The target is a DUF2249 domain-containing protein.

Target sequence: MSELKQEIKVEGATVAFYTYKENDFEVIEFDSSSCVPPEPMINAMLGLELLKHSQMKLVMINHRSPVGLYPKIAEHFQTKESVLADGRVKVEVFYKEGVSDKADLSDKSCNG

Starting minibinder: MSEEIKQLLKEIEEVAKEPAIRYLYKAMKNMGLSEEDKAILRDLFEALFYGVELTEEQEKKIVKVLKKILKKLKQ

The predicted pose of the binder on its target:
């Protein structure tokens, strides 16, 4: 189940978006590594709008570290960046603990 | 990035009632901007997303394009 990615339609996106489950997270994923500006940022912003609760995260695959994105979203989101074997960047974006505007009734203390 | 550009982006966002980057992308597609103006906006997007430093000349051109867009937005 967690490995079965399903394409979802995202209005305004310039690349395909996918959803799948990974552990307790619903993941929204896109790959902007072949895009030129402003497309990676547009797609990232659209992906952020899809994050409705603390059990969702956005995964962006990109050819460069989006260092300009991180401070723009830091009020509500935390990020994790890693480098893939082929040199591309993987960025995971999810709500900061205790900052979500949505009714977060599930306490996520199992890893933090 | 200059404080003038930051102020213009904030003003565009306040008037458009949506994130400035989203509005500017729509403007790039729908406002009939010249290819030169679109290229100038791409320099801005590079700075915003990847932290690329802008030259003084690039910043002047960006200010002019943002002011043009803001003026049309307020009309």
């Amino acid at each position: 189940m967690s490995e079965l990615k399903q394409e979802i339609k995202v209005e305004g996106a310039t690349v395909a978006f996918y959803t799948y489950k990974e552990n307790d997270f619903e993941v929204i994923e896109f790959d902007s590594s072949s895009c030129v500006p402003p497309e990676p940022m547009i797609n990232a912003m659209l992906g952020l709008e899809l994050l409705k609760h603390s059990q969702m995260k956005l995964v962006m695959i990109n050819h460069r570290s989006p260092v300009g994105l991180y401070p723009k979203i830091a009020e509500h989101f935390q990020t994790k960046e890693s480098v893939l074997a082929d040199g591309r960047v993987k960025v995971e974006v999810f709500y900061k603990e205790g900052v979500s505007d949505k009714a977060d009734l599930s306490d996520k203390s199992c890893n933090g | 990035m200059s404080e003038e550009i930051k102020q213009l982006l904030k003003e565009i966002e306040e008037v458009a009632k949506e994130p400035a980057i989203r509005y500017l992308y729509k403007a790039m597609k729908n406002m009939g901007l010249s290819e030169e103006d679109k290229a100038i906006l791409r320099d801005l997007f590079e700075a915003l997303f990847y932290g690329v430093e802008l030259t003084e000349e690039q910043e002047k051109k960006i200010v002019k394009v943002l002011k043009k867009i803001l003026k049309k937005l307020k009309q």

All structures and effects on binding here are computed rather than measured, and reflect a prediction of the interface.

## Mutant 1

What do F45W and Y50I, both in binder helix 3, do to the starting design, our first reference?

Result: The mutant is predicted to bind more weakly. W45 still rests against target P37 and P38. I50 keeps target R64 but loses S65, P66 and the hydrogen bond to N62. Either substitution could be responsible.

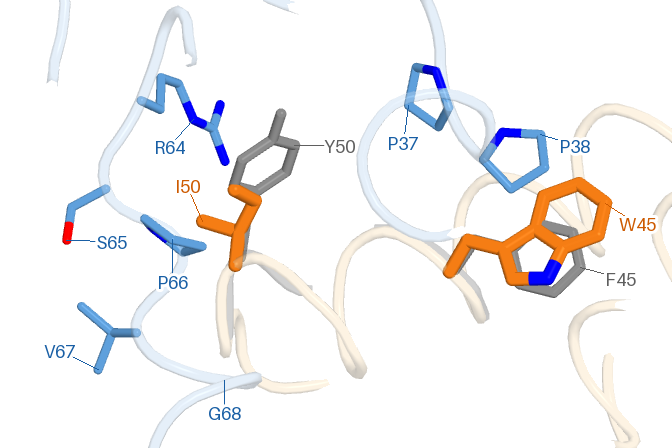
F45W and Y50I near target P37, P38 and R64, with old side chains gray, new ones orange and target residues blue. In every panel, a dashed line is a polar contact in that particular model; the description keeps to bonds found in a majority of the models.

## Mutant 2

Does reversing a charge in helix 3 with E46K matter?

Result: Predicted binding is about the same, so the reference stays. K46 retains contact with target P37 but gives up the salt bridge to R64, which suggests that this bridge contributes little.

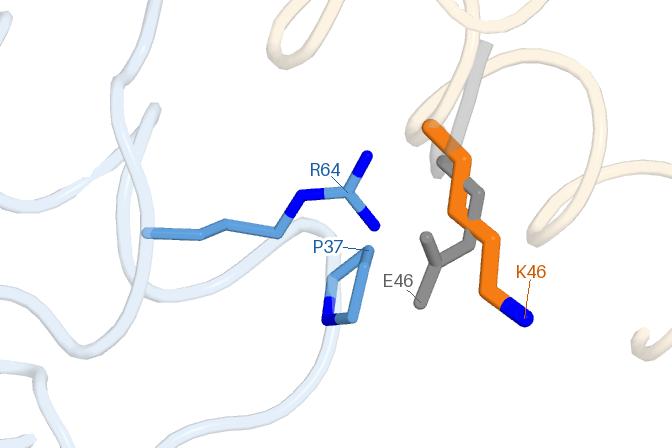
E46K beside target P37 and R64.

## Mutant 3

What if F45L and E46A shrink neighbouring side chains in helix 3?

Result: Affinity is expected to fall sharply. The binder can no longer be placed reliably, so its new contacts are unknown. Since its salt bridge seemed dispensable, removing the F45 ring from target P37 and P38 is a plausible cause, though not an isolated one.

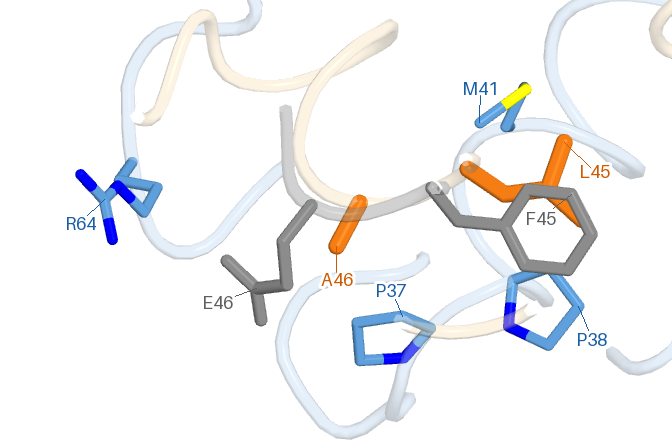
F45L and E46A with target P37, P38, M41 and R64.

## Mutant 4

How does helix 3 respond to E46P?

Result: This mutant comes out behind in the prediction. P46 touches target P37 without the R64 salt bridge, while binder I21 gains target P38 and binder Y25 hydrogen-bonds to target E39. Lysine lost the same bridge harmlessly, so proline's tendency to disrupt helices is the likelier explanation.

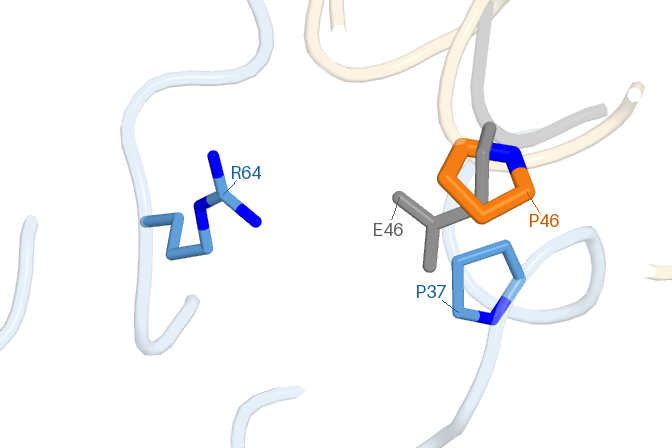
E46P next to target P37 and R64.

## Mutant 5

What comes of pairing E46Q with L48M in helix 3?

Result: The prediction hardly moves. Q46 keeps target P37 and loses the bridge to R64. Where binder L48 leaned on target M41, methionine only brushes M41, G68, L69 and K72. Both binder positions appear to allow some variation.

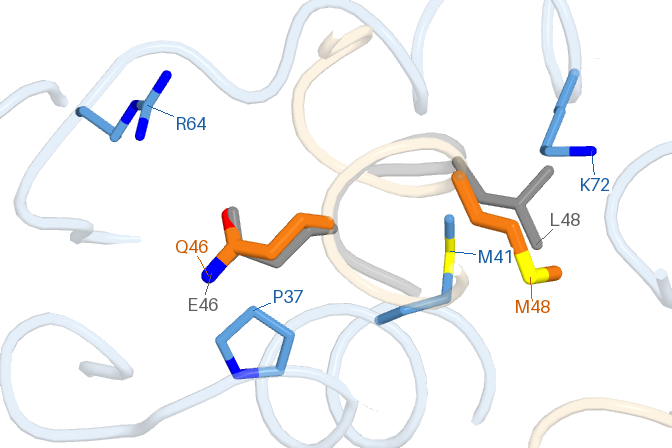
E46Q and L48M among target P37, M41, R64 and K72.

## Mutant 6

Does a larger ring in helix 2, Y25W, make a difference?

Result: Expected affinity is essentially unchanged. Tryptophan covers target P38 and I42, as tyrosine did, and also reaches E39. Extra bulk alone seems to offer little here.

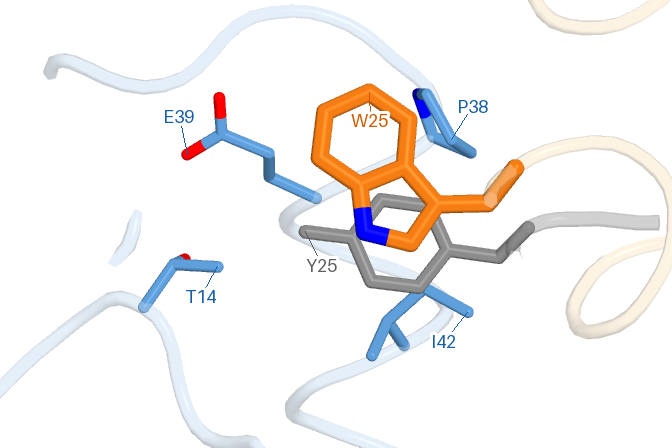
Y25W with target P38, E39 and I42.

## Mutant 7

What happens with R22Q and Y25E in helix 2, plus L48N in helix 3?

Result: Weaker binding is predicted. Q22 loses the salt bridge to target E49, and N48 only grazes target M41. E25 still meets target P38 and I42, but its charge may repel nearby E39. Binder P19, I21 and F49 each lose a target methionine contact, although Y50 gains target P40 and H63. The individual effects cannot be separated.

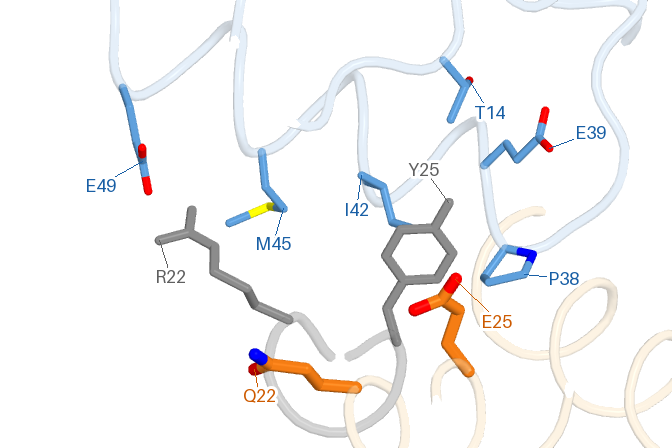
R22Q and Y25E facing target P38, E39, I42 and E49.

## Mutant 8

How does helix 3 fare with F45M, L48F and Y50S?

Result: It falls far behind in the prediction, with no dependable bound arrangement. The rings that met target P37 and P38 and the R64 to P66 loop are gone, while a new ring replaces the leucine beside target M41. Any of these may contribute.

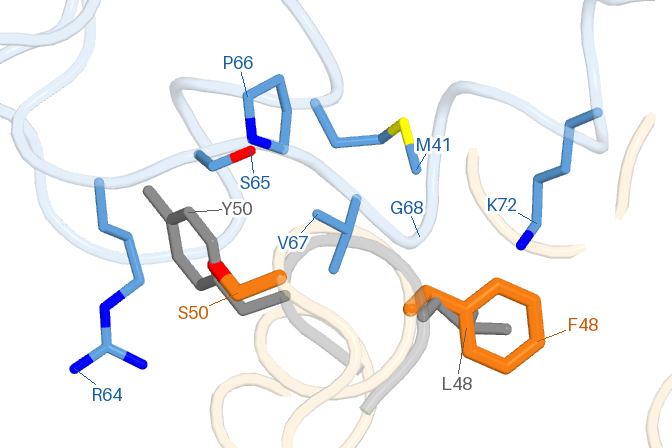
L48F and Y50S with target M41, R64, S65 and P66.

## Mutant 9

What does R42Y, earlier in helix 3, do?

Result: It is expected to reduce affinity. Tyrosine settles against target P37, which arginine scarcely reached. Binder I21 also gains target P38, and Y25 hydrogen-bonds to target E39. These added contacts do not explain the decline.

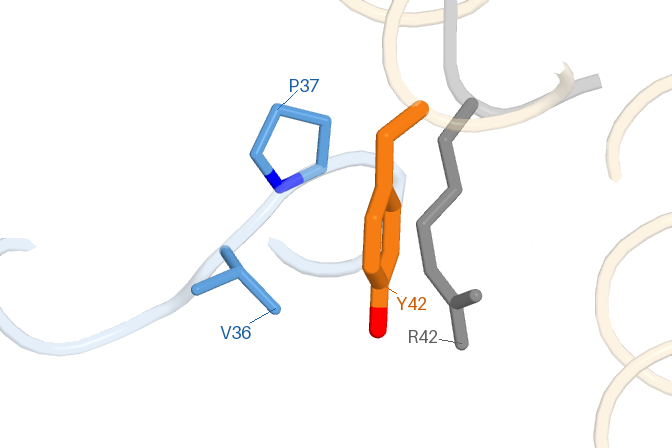
R42Y beside target V36 and P37.

## Mutant 10

What follows from F45R in helix 3 and V52L in the loop after it?

Result: Much weaker binding is predicted, and the binder's placement becomes uncertain. V52 had only a glancing contact with target R64, so suspicion falls on exchanging the ring against target P37 and P38 for a flexible, charged chain.

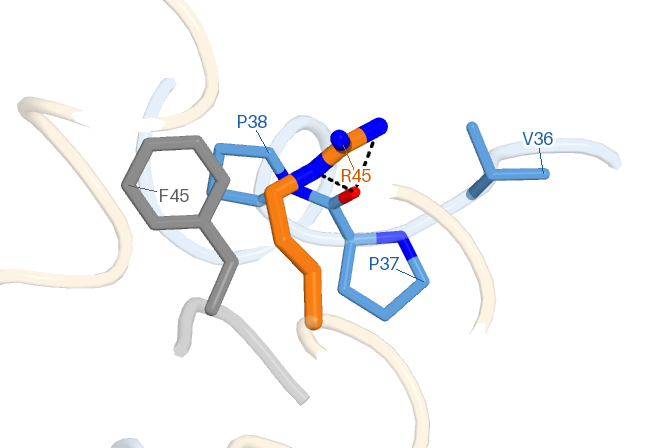
F45R near target V36, P37 and P38.

## Mutant 11

What does Y50L do on its own in helix 3?

Result: The mutant comes out about level in the prediction. Leucine keeps target R64 but loses S65, P66 and the N62 hydrogen bond. Binder F49 gains target N62 while leaving M60 and L69. The tyrosine thus seems replaceable, hinting that mutant 1 suffered from W45 or from isoleucine's different shape.

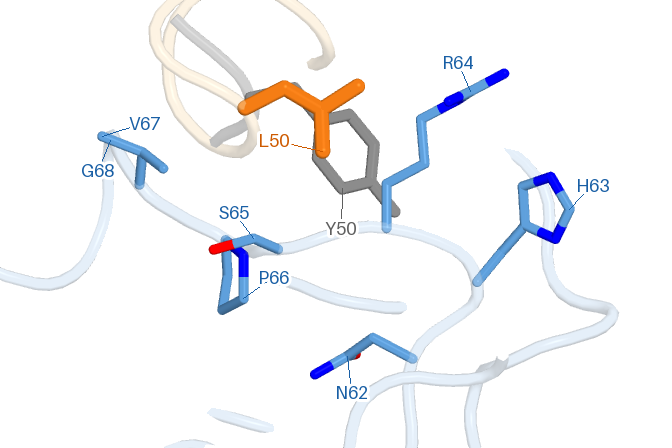
Y50L along the target stretch from N62 to G68.

## Mutant 12

How do I21V and Y25R work together in helix 2?

Result: The mutant is predicted to bind more tightly and becomes the reference. V21 keeps target M41 and trades M45 for I42. R25 preserves contact with target P38 and I42 and adds a salt bridge to E39. Arginine may suit this spot by combining a long carbon stem with a positive tip, but valine could share the credit.

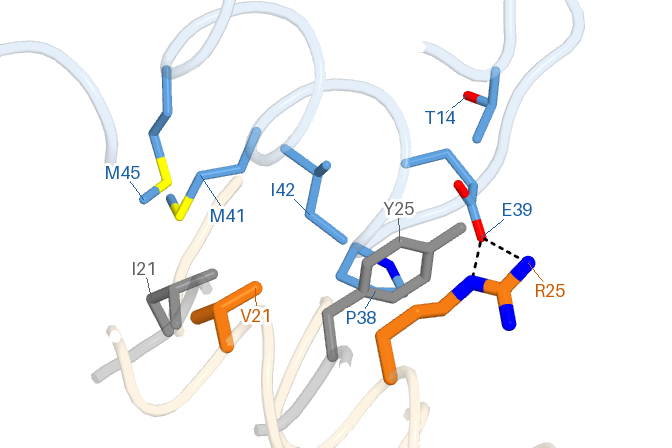
I21V and Y25R with target P38, E39, M41, I42 and M45.

## Mutant 13

What if R22F swaps a charge for an aromatic ring in helix 2?

Result: This substitution is expected to enhance affinity and is carried forward. The salt bridge to target E49 gives way to contacts with I42, M45 and L46 on the target helix. Covering that hydrophobic patch probably outweighs the lost ion pair. Binder V21 also regains target M45, and R25 hydrogen-bonds to the backbone of target G12.

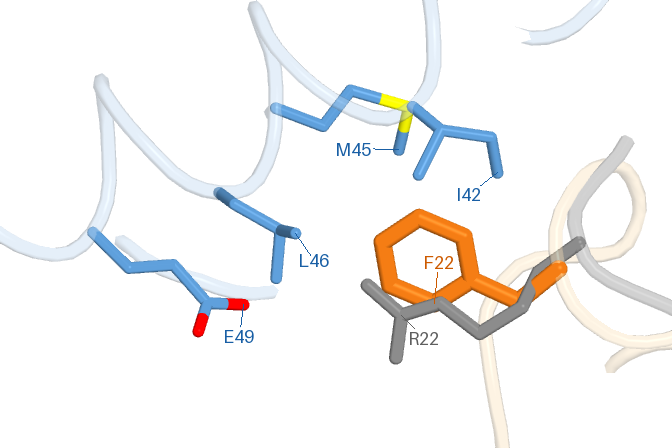
R22F with target I42, M45, L46 and E49.

## Mutant 14

Where do F22W in helix 2, F45H in helix 3 and the loop substitution V52L lead?

Result: Predicted binding drops steeply. W22 and H45 keep their predecessors' partners, and L52 sits more firmly against target R64. However, binder V21 loses target I42, and R25 loses its bridge to target E39. The bulkier W22 may displace its neighbours, or the more polar H45 may suit the target prolines less well.

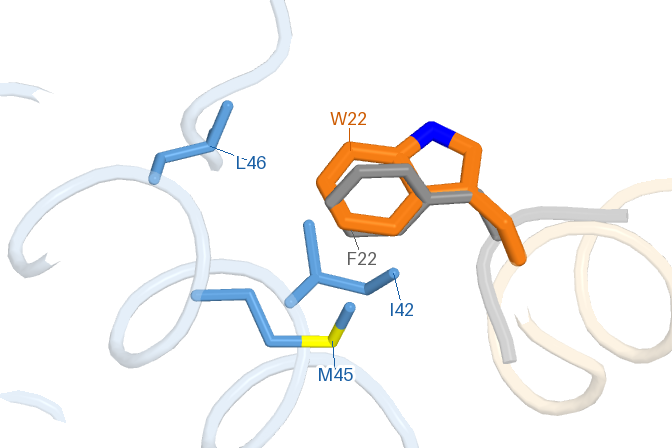
F22W against target I42, M45 and L46.

## Mutant 15

What is the effect of R25P in helix 2 with L48F and F49H in helix 3?

Result: A large loss of affinity is expected. P25 drops the polar links to target G12 and E39, and binder V21 and F22 both leave target I42, possibly because proline distorts their helix. F48 adds target K72. H49 hydrogen-bonds to target N62 but loses A44 and M60, so proline need not be the only cause.

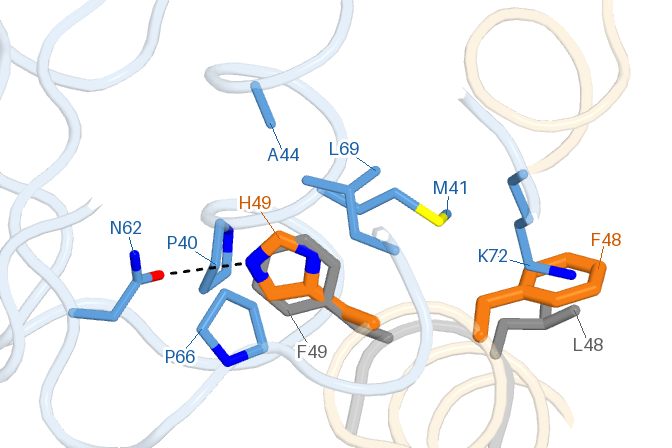
L48F and F49H among target P40, M41, N62, L69 and K72.

## Mutant 16

Do F22Y in helix 2 and L48I in helix 3 shift the balance?

Result: Computed binding is similar, and the reference stands. Y22 keeps target I42 and M45, exchanging L46 for a hydrogen bond to E49, perhaps an even trade. I48 retains target M41 and adds K72.

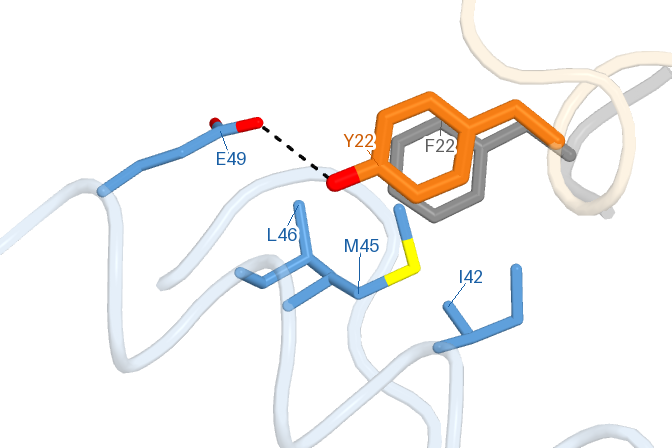
F22Y beside target I42, M45, L46 and E49.

## Mutant 17

What about R25N in helix 2 with L48M and F49Q in helix 3?

Result: The mutant comes out ahead in the prediction and becomes the reference. N25 keeps target P38 and I42 without the G12 and E39 links, and M48 only skims target M41. Q49 gives up target A44, M60, P66 and L69, keeps P40, M41 and G68, and gains P37 and a hydrogen bond to the M41 backbone. That bond may offset the lost nonpolar contact, although no substitution here is tested alone. Binder V21 also shifts from target M45 to P38.

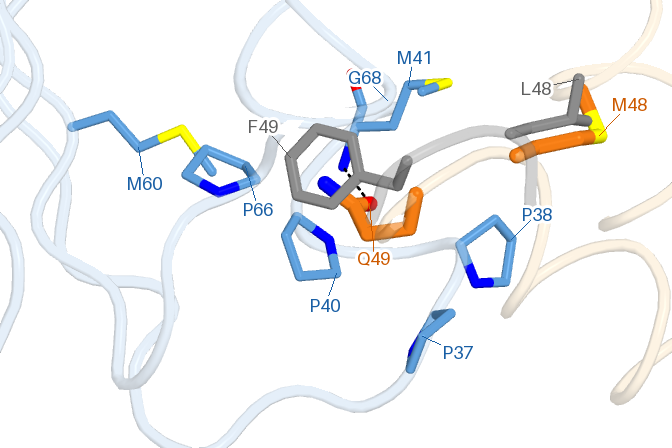
L48M and F49Q with target P37, P40, M41 and G68.

## Mutant 18

How do F22R in helix 2 and F45Y and Y50Q in helix 3 compare with the reference?

Result: The mutant is predicted to bind far more weakly, and no reliable complex emerges. Removing the ring from target I42, M45 and L46 reverses an earlier gain and probably hurts. The substitutions facing the target's P37 and R64 loops may add to the loss.

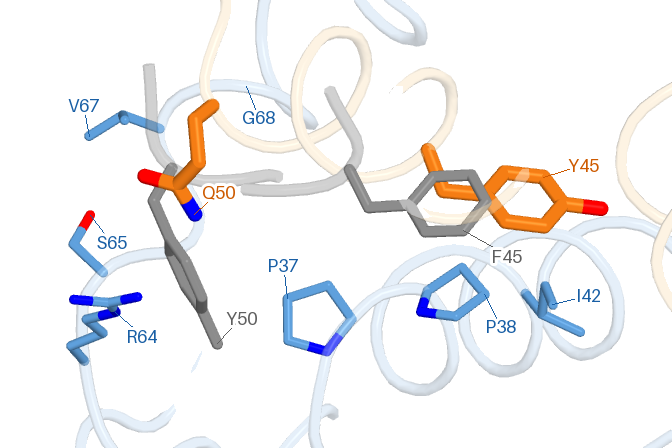
F45Y and Y50Q near target P37, P38, R64 and S65.

## What the target favors

The best design is mutant 17, which carries I21V, R22F, Y25N, L48M and F49Q and comes out far ahead of the start in the prediction.

Final sequence: MSEEIKQLLKEIEEVAKEPAVFYLNKAMKNMGLSEEDKAILRDLFEAMQYGVELTEEQEKKIVKVLKKILKKLKQ

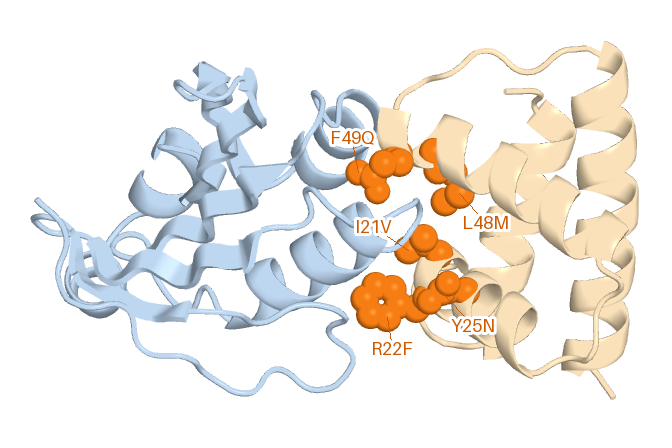
The final complex, with the target pale blue, the binder pale orange and side chains that differ from the start as orange spheres.

On binder helix 2, the predictions favor an aromatic residue at position 22, with phenylalanine covering target I42, M45 and L46. Binder P19 and V21 extend this nonpolar surface over target M45 and M41. Position 25 accepts varied side chains against target P38 and I42.

On helix 3, they favor keeping F45 against target P37 and P38: every mutant replacing it falls behind, though always with other substitutions present. Position 49 can be a glutamine that hydrogen-bonds to the target backbone, at least alongside N25 and M48. Binder Y50 lines the target loop from N62 to P66, but leucine serves about as well, and the salt bridge from binder E46 appears optional.

The predictions argue against proline within these helices, tyrosine at binder position 42, and replacing several interface aromatics at once.